# An antibody Fv against the phosphocarrier protein HPr

## The HPr surface

The binder, an antibody Fv, covers a face of the bacterial phosphocarrier protein HPr made of two helices, neighbouring strands and their connecting loops. One helix presents arginines, the other presents aliphatic side chains, and a polar patch of serine and aspartate lies beside the strands. All structures and binding outcomes described here are computed, with no measurement behind them.

HPr sequence: MTIDNQLGMHARAAARIVRLAEKAKGQVFIEKDGISVDAGSVLDILTLNCPMGCTVTVRAAMAEDKDVVESIERLIKNKFGEPE

Starting Fv: VH: QVQLVQSGAEVKKPGASVKVSCKASGYTSKHINIHWVRQAPGQGLEWMGTINLITGFPNYAQKFQGRVSMTRDTSTSTVYMELSSLRYEDTAVYYCARDEHYYDDDDEDSLYLHLAYWGQGTLVTVSS VL: QSVLTQPASVSGSPGQSITISCTGTSSDIGGYYFLSWYQQHPGKAPKLMIYEVSKRSSGVSSRFSGSKSGNTASLTISGLQAEDEADYYCFSLFSPTGAVFGGGTKLTVL

Structure prediction before any mutation:
């Protein structure tokens, strides 16, 4: 998944990711450049430092959380609901 | 029910290392960050960094980069903070604290992070 | 490095109201990086008083309130009591990779 919003994966974007990740039954991760962080932790997501154009992978530990992963991927594809 | 219990006081010489433990219990969340905060005698609170208890991912304050190492043991729900190359000015009480984040269902853009639960503190004295 | 600036001390008489300020150095502070307030009595761990700028932690008196304007957060204590005498700290995320406490404010009740 490519981060396409102008401000990147900043605090507001991280909050929206965490909100979705809380719905999962197991762990959900966001990965960049071989670094995997807890998608349920705002500080950890922000530590990835993902500006516009950054590429990330969303992954769940449990197969039953596939819908949560897809929801996060849609959020990213929709630029975190940001106009730009 | 959430409790953070820290290891006991330490006395160290300059140039040594210290490792302080913090055992977390009573939590139900799938994600848990434990923060380390120190306070020198008569001084303010100083954030040192955080570690995710589940993933082991750390984030260190710039001041402590290169001297601090945070690790965890998921089987005992314990995190560790190790500070190396100790100086006299590292004499302080070291606290662990657990964050809780909250978002307002009425404001989906809101994001808040706060340190709701604190350990009892561990005095580390650096002395000759 | 972000800095949260607090006055070193404030004082008030029993029954009065006082305000402790916490001012950041970045326009980012006006958004989602603010913030919580902690009370610390001598020899004790800090206690969370206010989170989300203005929400009281469980068991905290309604005499404590928080607000924000621009880059400045404020903790207001009304009806001062002797037990309010303590150190007060603000705490915020300033950047994607870090957090910071304010320098602390000693409140004296005269």
């Amino acid at each position: 998944m490519t981060i396409d919003n102008q401000l990147g994966m900043h605090a507001r974007a991280a909050a929206r990711i965490v909100r979705l990740a809380e719905k999962a039954k197991g762990q959900v991760f966001i990965e960049k450049d071989g670094i995997s962080v807890d998608a349920g932790s705002v500080l950890d997501i922000l530590t990835l430092n993902c500006p516009m154009g950054c590429t990330v992978t969303v992954r769940a530990a449990m197969a039953e959380d596939k819908d949560v992963v897809e929801s996060i991927e849609r959020l990213i594809k929709n630029k975190f609901g940001e106009p730009e | 029910q959430v409790q953070l219990v820290q290891s006991g006081a330490e006395v160290k010489k300059p140039g040594a290392s210290v490792k302080v433990s913090c055992k977390a219990s009573g939590y139900t969340s799938k994600h848990i960050n434990i923060h380390w905060v120190r306070q020198a005698p008569g001084q303010g609170l100083e954030w040192m960094g955080t570690i995710n208890l589940i993933t082991g991912f750390p984030n260190y304050a710039q001041k402590f980069q290169g001297r601090v190492s945070m690790t965890r043991d998921t089987s005992t729900s314990t995190v560790y903070m190790e500070l190396s190359s100790l100086r006299y000015e590292d004499t302080a009480v070291y606290y662990c604290a657990r964050d809780e984040h909250y978002y307002d269902d009425d404001d989906e853009d809101s994001l808040y992070l706060h340190l709701a639960y604190w350990g009892q503190g561990t005095l580390v004295t650096v002395s000759s | 490095q972000s800095v949260l600036t607090q006055p070193a001390s404030v004082s008030g008489s029993p029954g009065q109201s006082i305000t402790i300020s916490c001012t950041g150095t970045s326009s980012d502070i006006g958004g989602y990086y603010f913030l919580s307030w902690y009370q610390q009595h001598p020899g004790k761990a800090p206690k969370l008083m206010i989170y989300e700028v203005s929400k009281r932690s469980s068991g905290v008196s309604s005499r404590f309130s928080g607000s924000k304007s621009g880059n400045t957060a404020s903790l207001t204590i009304s009806g001062l009591q002797a037990e309010d005498e303590a150190d007060y700290y603000c705490f915020s995320l300033f950047s994607p990779t870090g957090a910071v406490f304010g320098g602390g404010t000693k409140l004296t009740v005269l």

Numbering is sequential along each chain. Binder residues carry VH or VL, and residues without either label belong to HPr. Each candidate is made from, and compared with, the parent, meaning the best design so far.

## The polar patch and its surroundings

With VH p.Asn33His, predicted affinity decreases. The parent's CDR-H1 asparagine hydrogen-bonds to HPr Ser41 and Asp44. The candidate has no reliable pose, but a bulkier ring may fit this polar site less well than a compact amide.

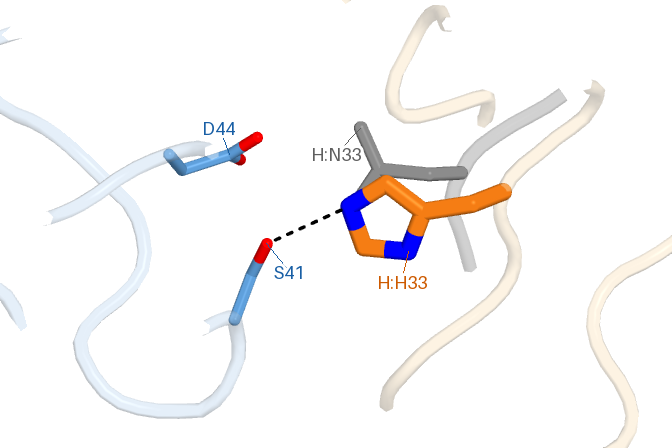
VH p.Asn33His is shown with the old side chain in gray, the new one in orange, and HPr Ser41 and Asp44 in blue. In every panel, a dashed line is a polar contact in that particular model; some don't hold up in repeat predictions, and the text doesn't count them.

VL p.Tyr33Glu/p.Pro96Phe decreases predicted affinity. In the parent, the CDR-L1 tyrosine grazes Ala11 and the CDR-L3 proline rests against Leu46. The new contacts are uncertain, and the effects of added charge and added bulk cannot be separated.

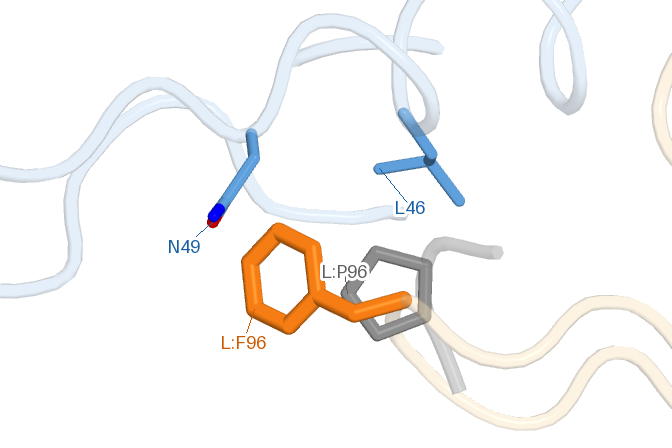
VL p.Pro96Phe appears with HPr Leu46 and Asn49.

For VH p.Thr55Lys/p.Asn59Trp with VL p.Pro96Ile, predicted affinity decreases. The CDR-H2 threonine lies against Phe29 and Asp38, the asparagine hydrogen-bonds to Thr47, and the proline meets Leu46. Larger side chains may crowd these sites, although the model is too uncertain to show it.

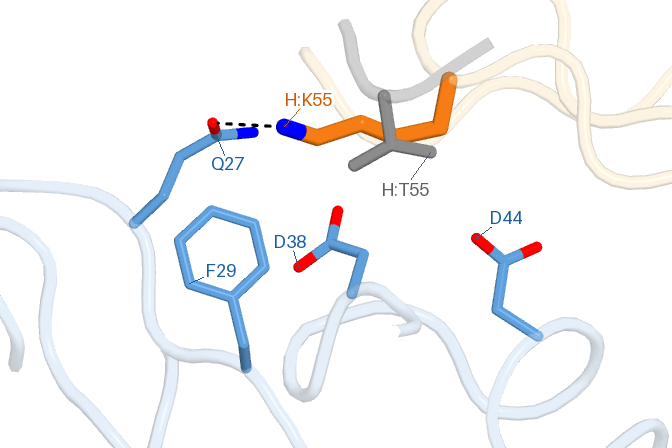
VH p.Thr55Lys is drawn with HPr Gln27, Phe29, Asp38 and Asp44.

## The helical face and flanking loops

The next candidate carries VH p.Leu111Val, and predicted affinity increases. In CDR-H3, leucine contacts Ala15 and Val42, whereas valine contacts Ala15 and Arg19, and VH Tyr103 gains packing against Glu22. The shorter, branched side chain plausibly lets the loop settle along the arginine-bearing helix. This candidate becomes the parent.

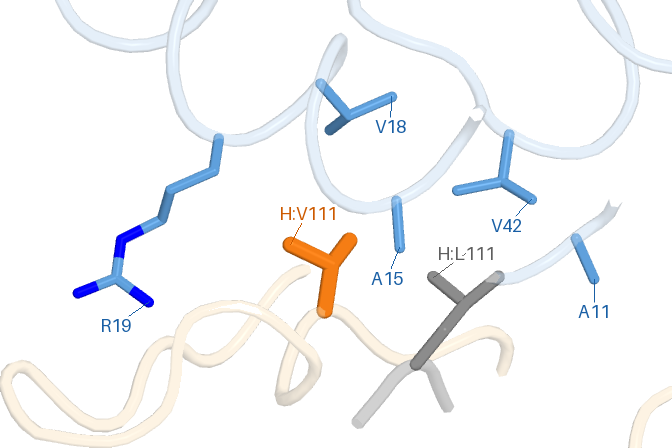
VH p.Leu111Val is shown among HPr Ala15, Val18, Arg19 and Val42.

VL p.Phe34Tyr/p.Gly98Ala brings a decrease in predicted affinity. The parent's phenylalanine sits against Ala11, and its glycine just reaches Leu43. An extra hydroxyl or methyl group may be hard to accommodate here, but no dependable structure supports either explanation.

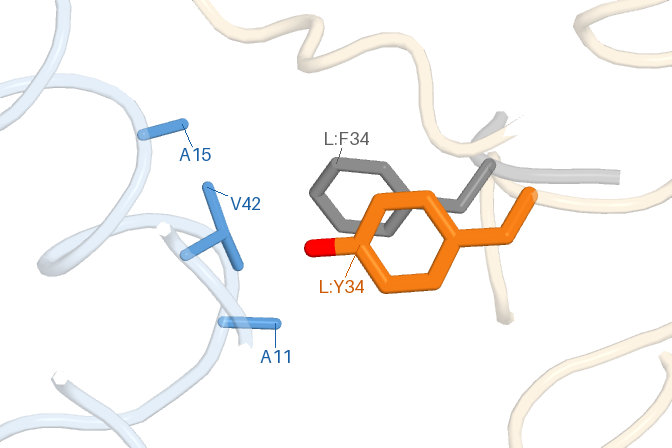
VL p.Phe34Tyr appears with HPr Ala11, Ala15 and Val42.

When VH p.Asn33His/p.Pro58Arg is combined with VL p.Tyr33Asp, predicted affinity decreases. Histidine keeps the hydrogen bonds to Ser41 and Asp44, VH position 58 has no stable contact before or after, and aspartate gives up the tyrosine's faint touch on Ala11 and Arg12. Despite new packing on Asp38, Ser41 and Val42, VH Lys30 loses Lys25 and Gln27, and VH Phe57 loses Ile35. This suggests a shifted fit that cannot be assigned to one mutation.

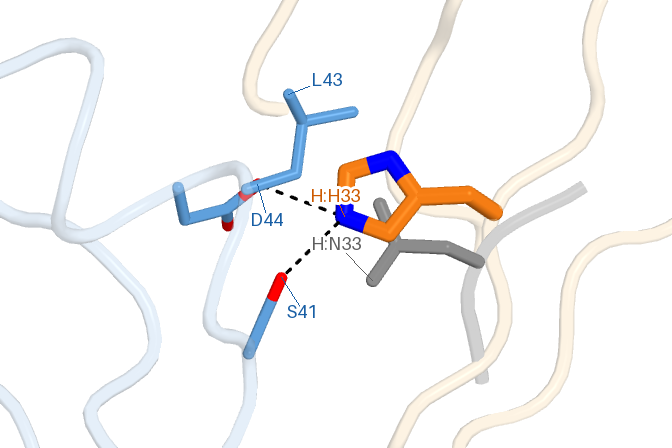
VH p.Asn33His is drawn with HPr Ser41, Leu43 and Asp44.

With VH p.Tyr103Asp/p.Val111Tyr, predicted affinity decreases sharply. The parent's tyrosine lies across Arg19 and Glu22, hydrogen-bonding to the latter, while its valine meets Ala15 and Arg19. The candidate cannot be placed reliably. Aspartate may be repelled by Glu22, and the new ring may overfill the space at Ala15.

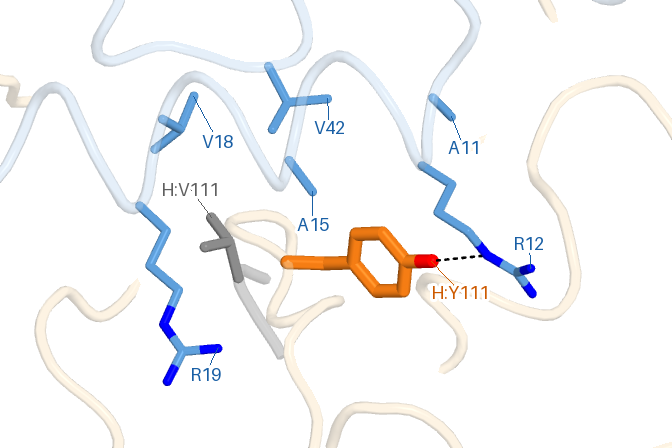
VH p.Val111Tyr is shown among HPr Arg12, Ala15, Arg19 and Val42.

VH p.Lys30Arg/p.Asp106Tyr/p.Asp107Trp produces a large decrease in predicted affinity. The CDR-H1 lysine hydrogen-bonds to the backbone of Glu22 and Ala24, lies along Lys25 and Gly26, and bonds to Gln27 through its own backbone. The VH Asp107 backbone bonds to Arg19, while VH Asp106 has no lasting contact. No trustworthy pose emerges, but trading acids for large aromatics may weaken attraction to the helix's arginines.

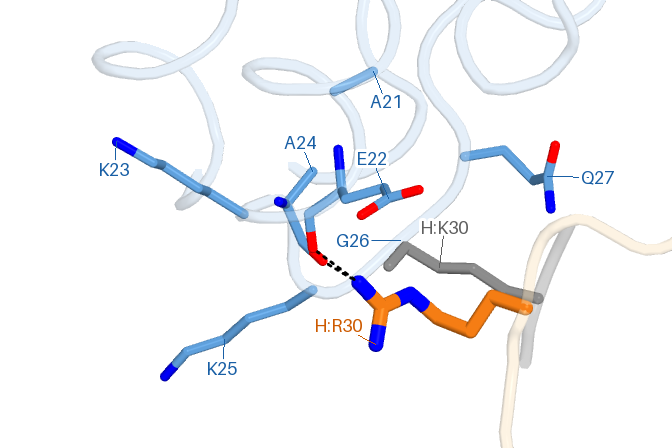
VH p.Lys30Arg appears with HPr Ala21 through Gln27.

The single mutation VL p.Leu93Asn decreases predicted affinity. This CDR-L3 leucine nestles against Leu43 and Leu46. The asparagine's placement is unresolved, but a polar amide is probably a poor partner for these hydrocarbon side chains.

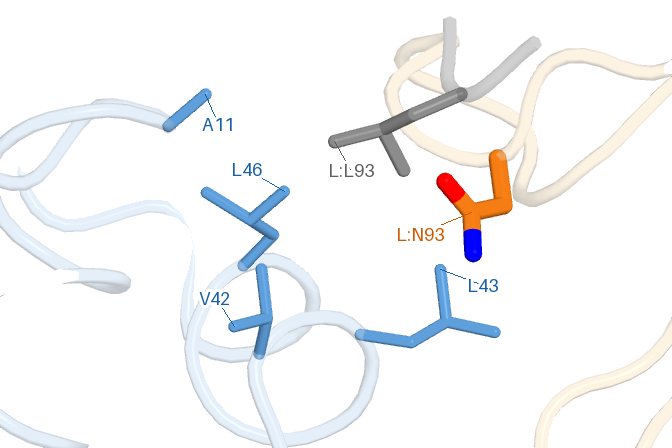
VL p.Leu93Asn is drawn with HPr Ala11, Val42, Leu43 and Leu46.

With VH p.Asp109His alone, predicted affinity decreases greatly. The aspartate forms a salt bridge with Arg16, which a mostly neutral histidine cannot replace. Loss of that charge pair is the likely cause, though the candidate's own contacts remain undetermined.

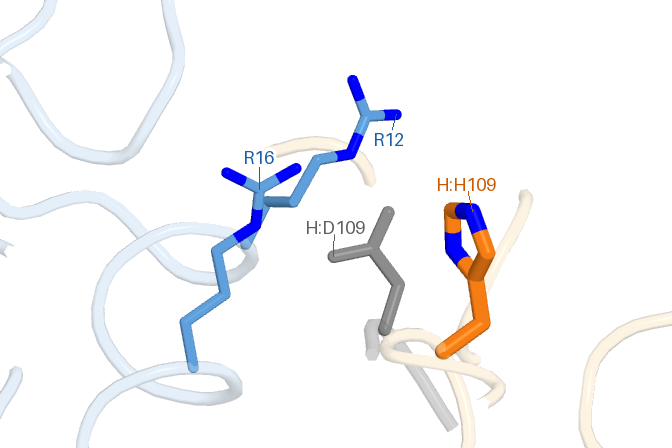
VH p.Asp109His is shown with HPr Arg12 and Arg16.

VH p.Tyr103Phe with VL p.Tyr33Asp leaves predicted affinity about unchanged. Phenylalanine lacks the hydrogen bond to Glu22 but covers Val18, Arg19 and Glu22, suggesting that the ring matters more than its hydroxyl. The aspartate makes no stable contact, and new packing elsewhere on Ala11, Phe29 and Val42 may offset any loss. Neither mutation is carried forward.

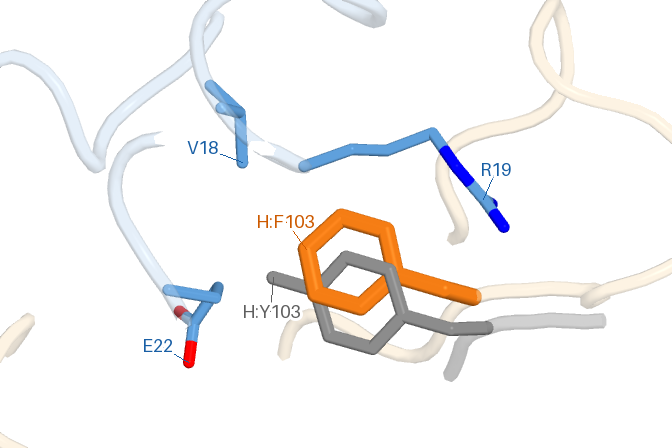
VH p.Tyr103Phe appears with HPr Val18, Arg19 and Glu22.

## The segment from Ile35 to Thr47

For VH p.Phe57Leu/p.His101Gln, predicted affinity increases. The CDR-H2 phenylalanine spans Ile35, Val37, Asp44 and Thr47, of which leucine keeps only Val37. In CDR-H3, a histidine resting on Val18 gives way to a glutamine that hydrogen-bonds to the backbone of Gly40 and Val42 and packs against Ser41 and Val42.

Elsewhere, VH Thr55 gains Phe29 and Asp38, and VH Asp109 gains a salt bridge to Arg12, while VH Lys30 loses Lys25 and VH His31 loses its bond to Asp38. The flexible amide's reach to the HPr backbone is a plausible source of the increase, but neither mutation is tested alone. Both pass into the new parent.

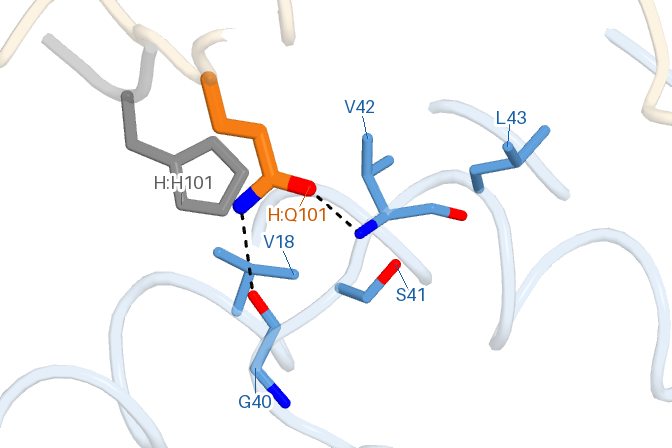
VH p.His101Gln is drawn with HPr Val18 and Gly40 through Leu43.

On this parent, VH p.Asn33His decreases predicted affinity. Histidine keeps the bond to Asp44 and touches Leu43, but no longer bonds to Ser41. VH Lys30 also loses its bonds to Glu22 and Gln27, and VH Thr55 leaves Phe29, consistent with the ring displacing nearby loops.

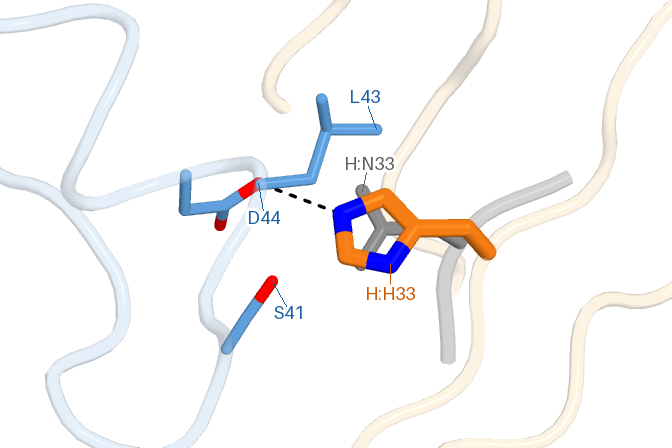
VH p.Asn33His appears with HPr Ser41, Leu43 and Asp44.

## The CDR3 loops and CDR-H1

Combining VH p.Ser110Thr with VL p.Pro96Ile/p.Thr97Glu increases predicted affinity. Serine only brushes Ala15, whereas the new threonine bonds through its backbone to Arg19. Isoleucine gives up the proline's packing on Leu46 and Thr47, and VL position 97 still has no stable contact. VL Phe94 now meets Leu46, while VH Thr50 loses Leu43 and VH Lys30 loses its bonds to Glu22 and Gln27. The benefit may come from altered loop shape, though the contacts do not settle this. All three mutations are carried forward.

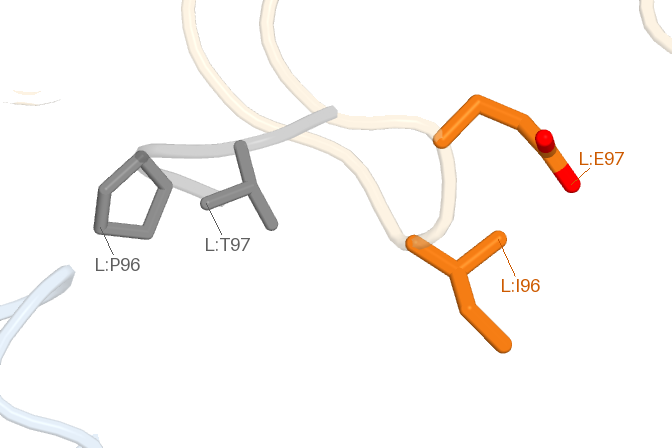
VL p.Pro96Ile/p.Thr97Glu is shown with the old binder laid onto the new pose and no HPr residue near enough to draw.

With VH p.Lys30Arg/p.Asn33His and VL p.Tyr33Asp, predicted affinity decreases steeply. Arginine only skims Glu22 and Ala24, losing the lysine's bond to the Ala24 backbone. Histidine keeps Asp44 but exchanges the Ser41 bond for packing on Leu43, and aspartate leaves Ala11, which VL Tyr32 takes up. Heavy-chain packing on Gln27, Phe29 and Ile35 also disappears, suggesting that the combination loosens CDR-H2's hold on the strands.

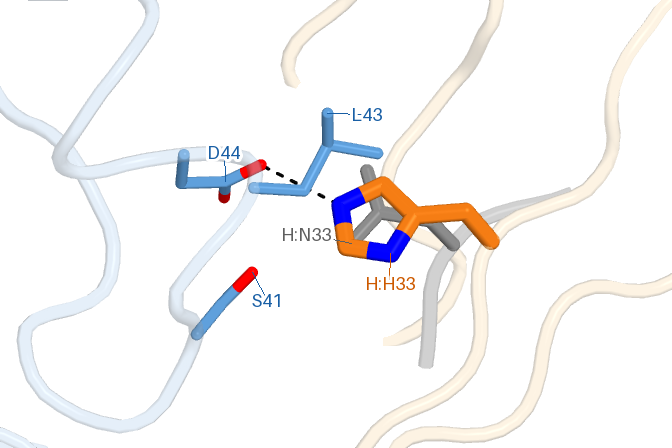
VH p.Asn33His is shown beside HPr Ser41, Leu43 and Asp44.

VL p.Ser95Asn results in decreased predicted affinity. Serine has no persistent contact, while asparagine lightly touches Leu46 and Thr47, and neighbouring VL Phe94 loses Leu46. A marginal contact thus appears to displace a more useful hydrophobic one.

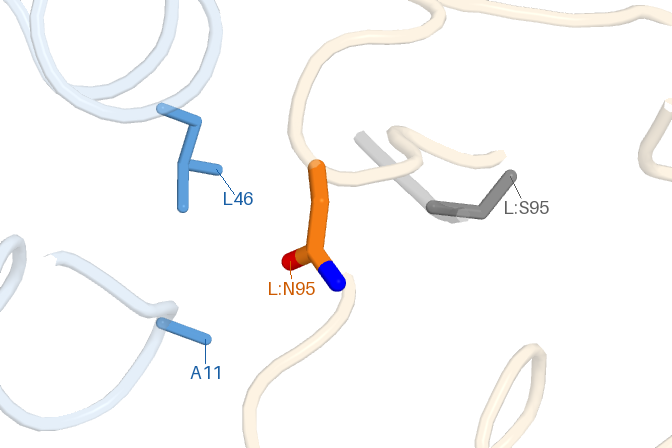
VL p.Ser95Asn appears with HPr Ala11 and Leu46, the old binder superposed on the new pose.

For VH p.Lys30Arg/p.Asp99Asn/p.Glu108Pro, the decrease in predicted affinity is large. Arginine keeps the bond to the Ala24 backbone, asparagine loses the aspartate's slight contact with Leu43, and proline retains a backbone bond to Arg19 without the glutamate's packing. Elsewhere, contacts form with Leu43 and Asn49, but CDR-H2 loses a bond to Asp38 and packing on Phe29 and Ile35. Reduced negative charge or a stiffer CDR-H3 may contribute, but no mutation is isolated.

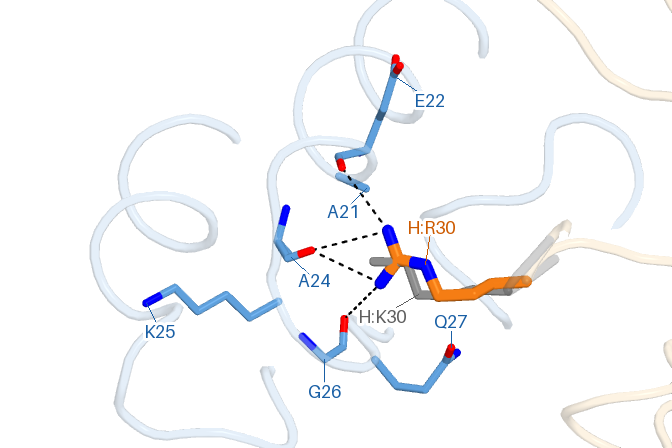
VH p.Lys30Arg is drawn with HPr Glu22 and Ala24 through Gln27.

## The whole interface

The best design carries VH p.Phe57Leu/p.His101Gln/p.Ser110Thr/p.Leu111Val and VL p.Pro96Ile/p.Thr97Glu. Its predicted affinity increases greatly over the start, and its interface is modelled with moderate confidence.

Final Fv: VH: QVQLVQSGAEVKKPGASVKVSCKASGYTSKHINIHWVRQAPGQGLEWMGTINLITGLPNYAQKFQGRVSMTRDTSTSTVYMELSSLRYEDTAVYYCARDEQYYDDDDEDTVYLHLAYWGQGTLVTVSS VL: QSVLTQPASVSGSPGQSITISCTGTSSDIGGYYFLSWYQQHPGKAPKLMIYEVSKRSSGVSSRFSGSKSGNTASLTISGLQAEDEADYYCFSLFSIEGAVFGGGTKLTVL

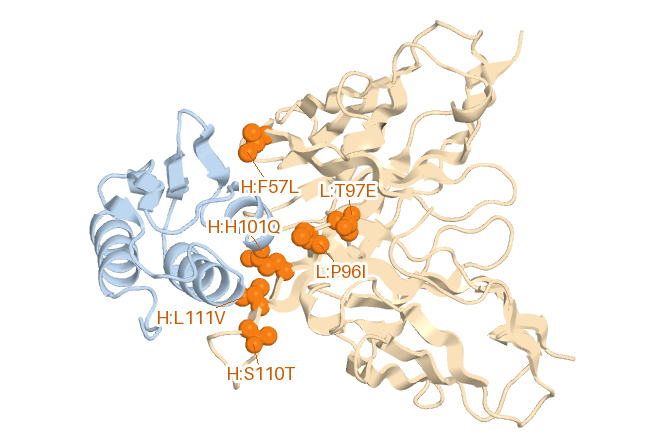
The final complex shows HPr in pale blue and the Fv in pale orange, with side chains that differ from the start as orange spheres.

Along the arginine-bearing helix, the predictions favor an acidic CDR-H3 whose backbone engages Arg19, with aspartate at VH 109 facing Arg16. They also favor an aromatic ring at VH 103 and a compact valine at VH 111 over Ala15.

At the polar patch, they favor amides: asparagine at VH 33 for Ser41 and Asp44, and glutamine at VH 101 for the Gly40 and Val42 backbone, the latter tested only alongside leucine at VH 57. Over Leu43 and Leu46, they favor hydrophobic side chains such as VL Leu93 and VL Phe94.

The predictions argue against histidine at VH 33 or VH 109 and asparagine at VL 93 or VL 95. Arginine at VH 30 and extra bulky aromatics in CDR-H3 also look unfavorable, although that evidence comes only from combined mutations.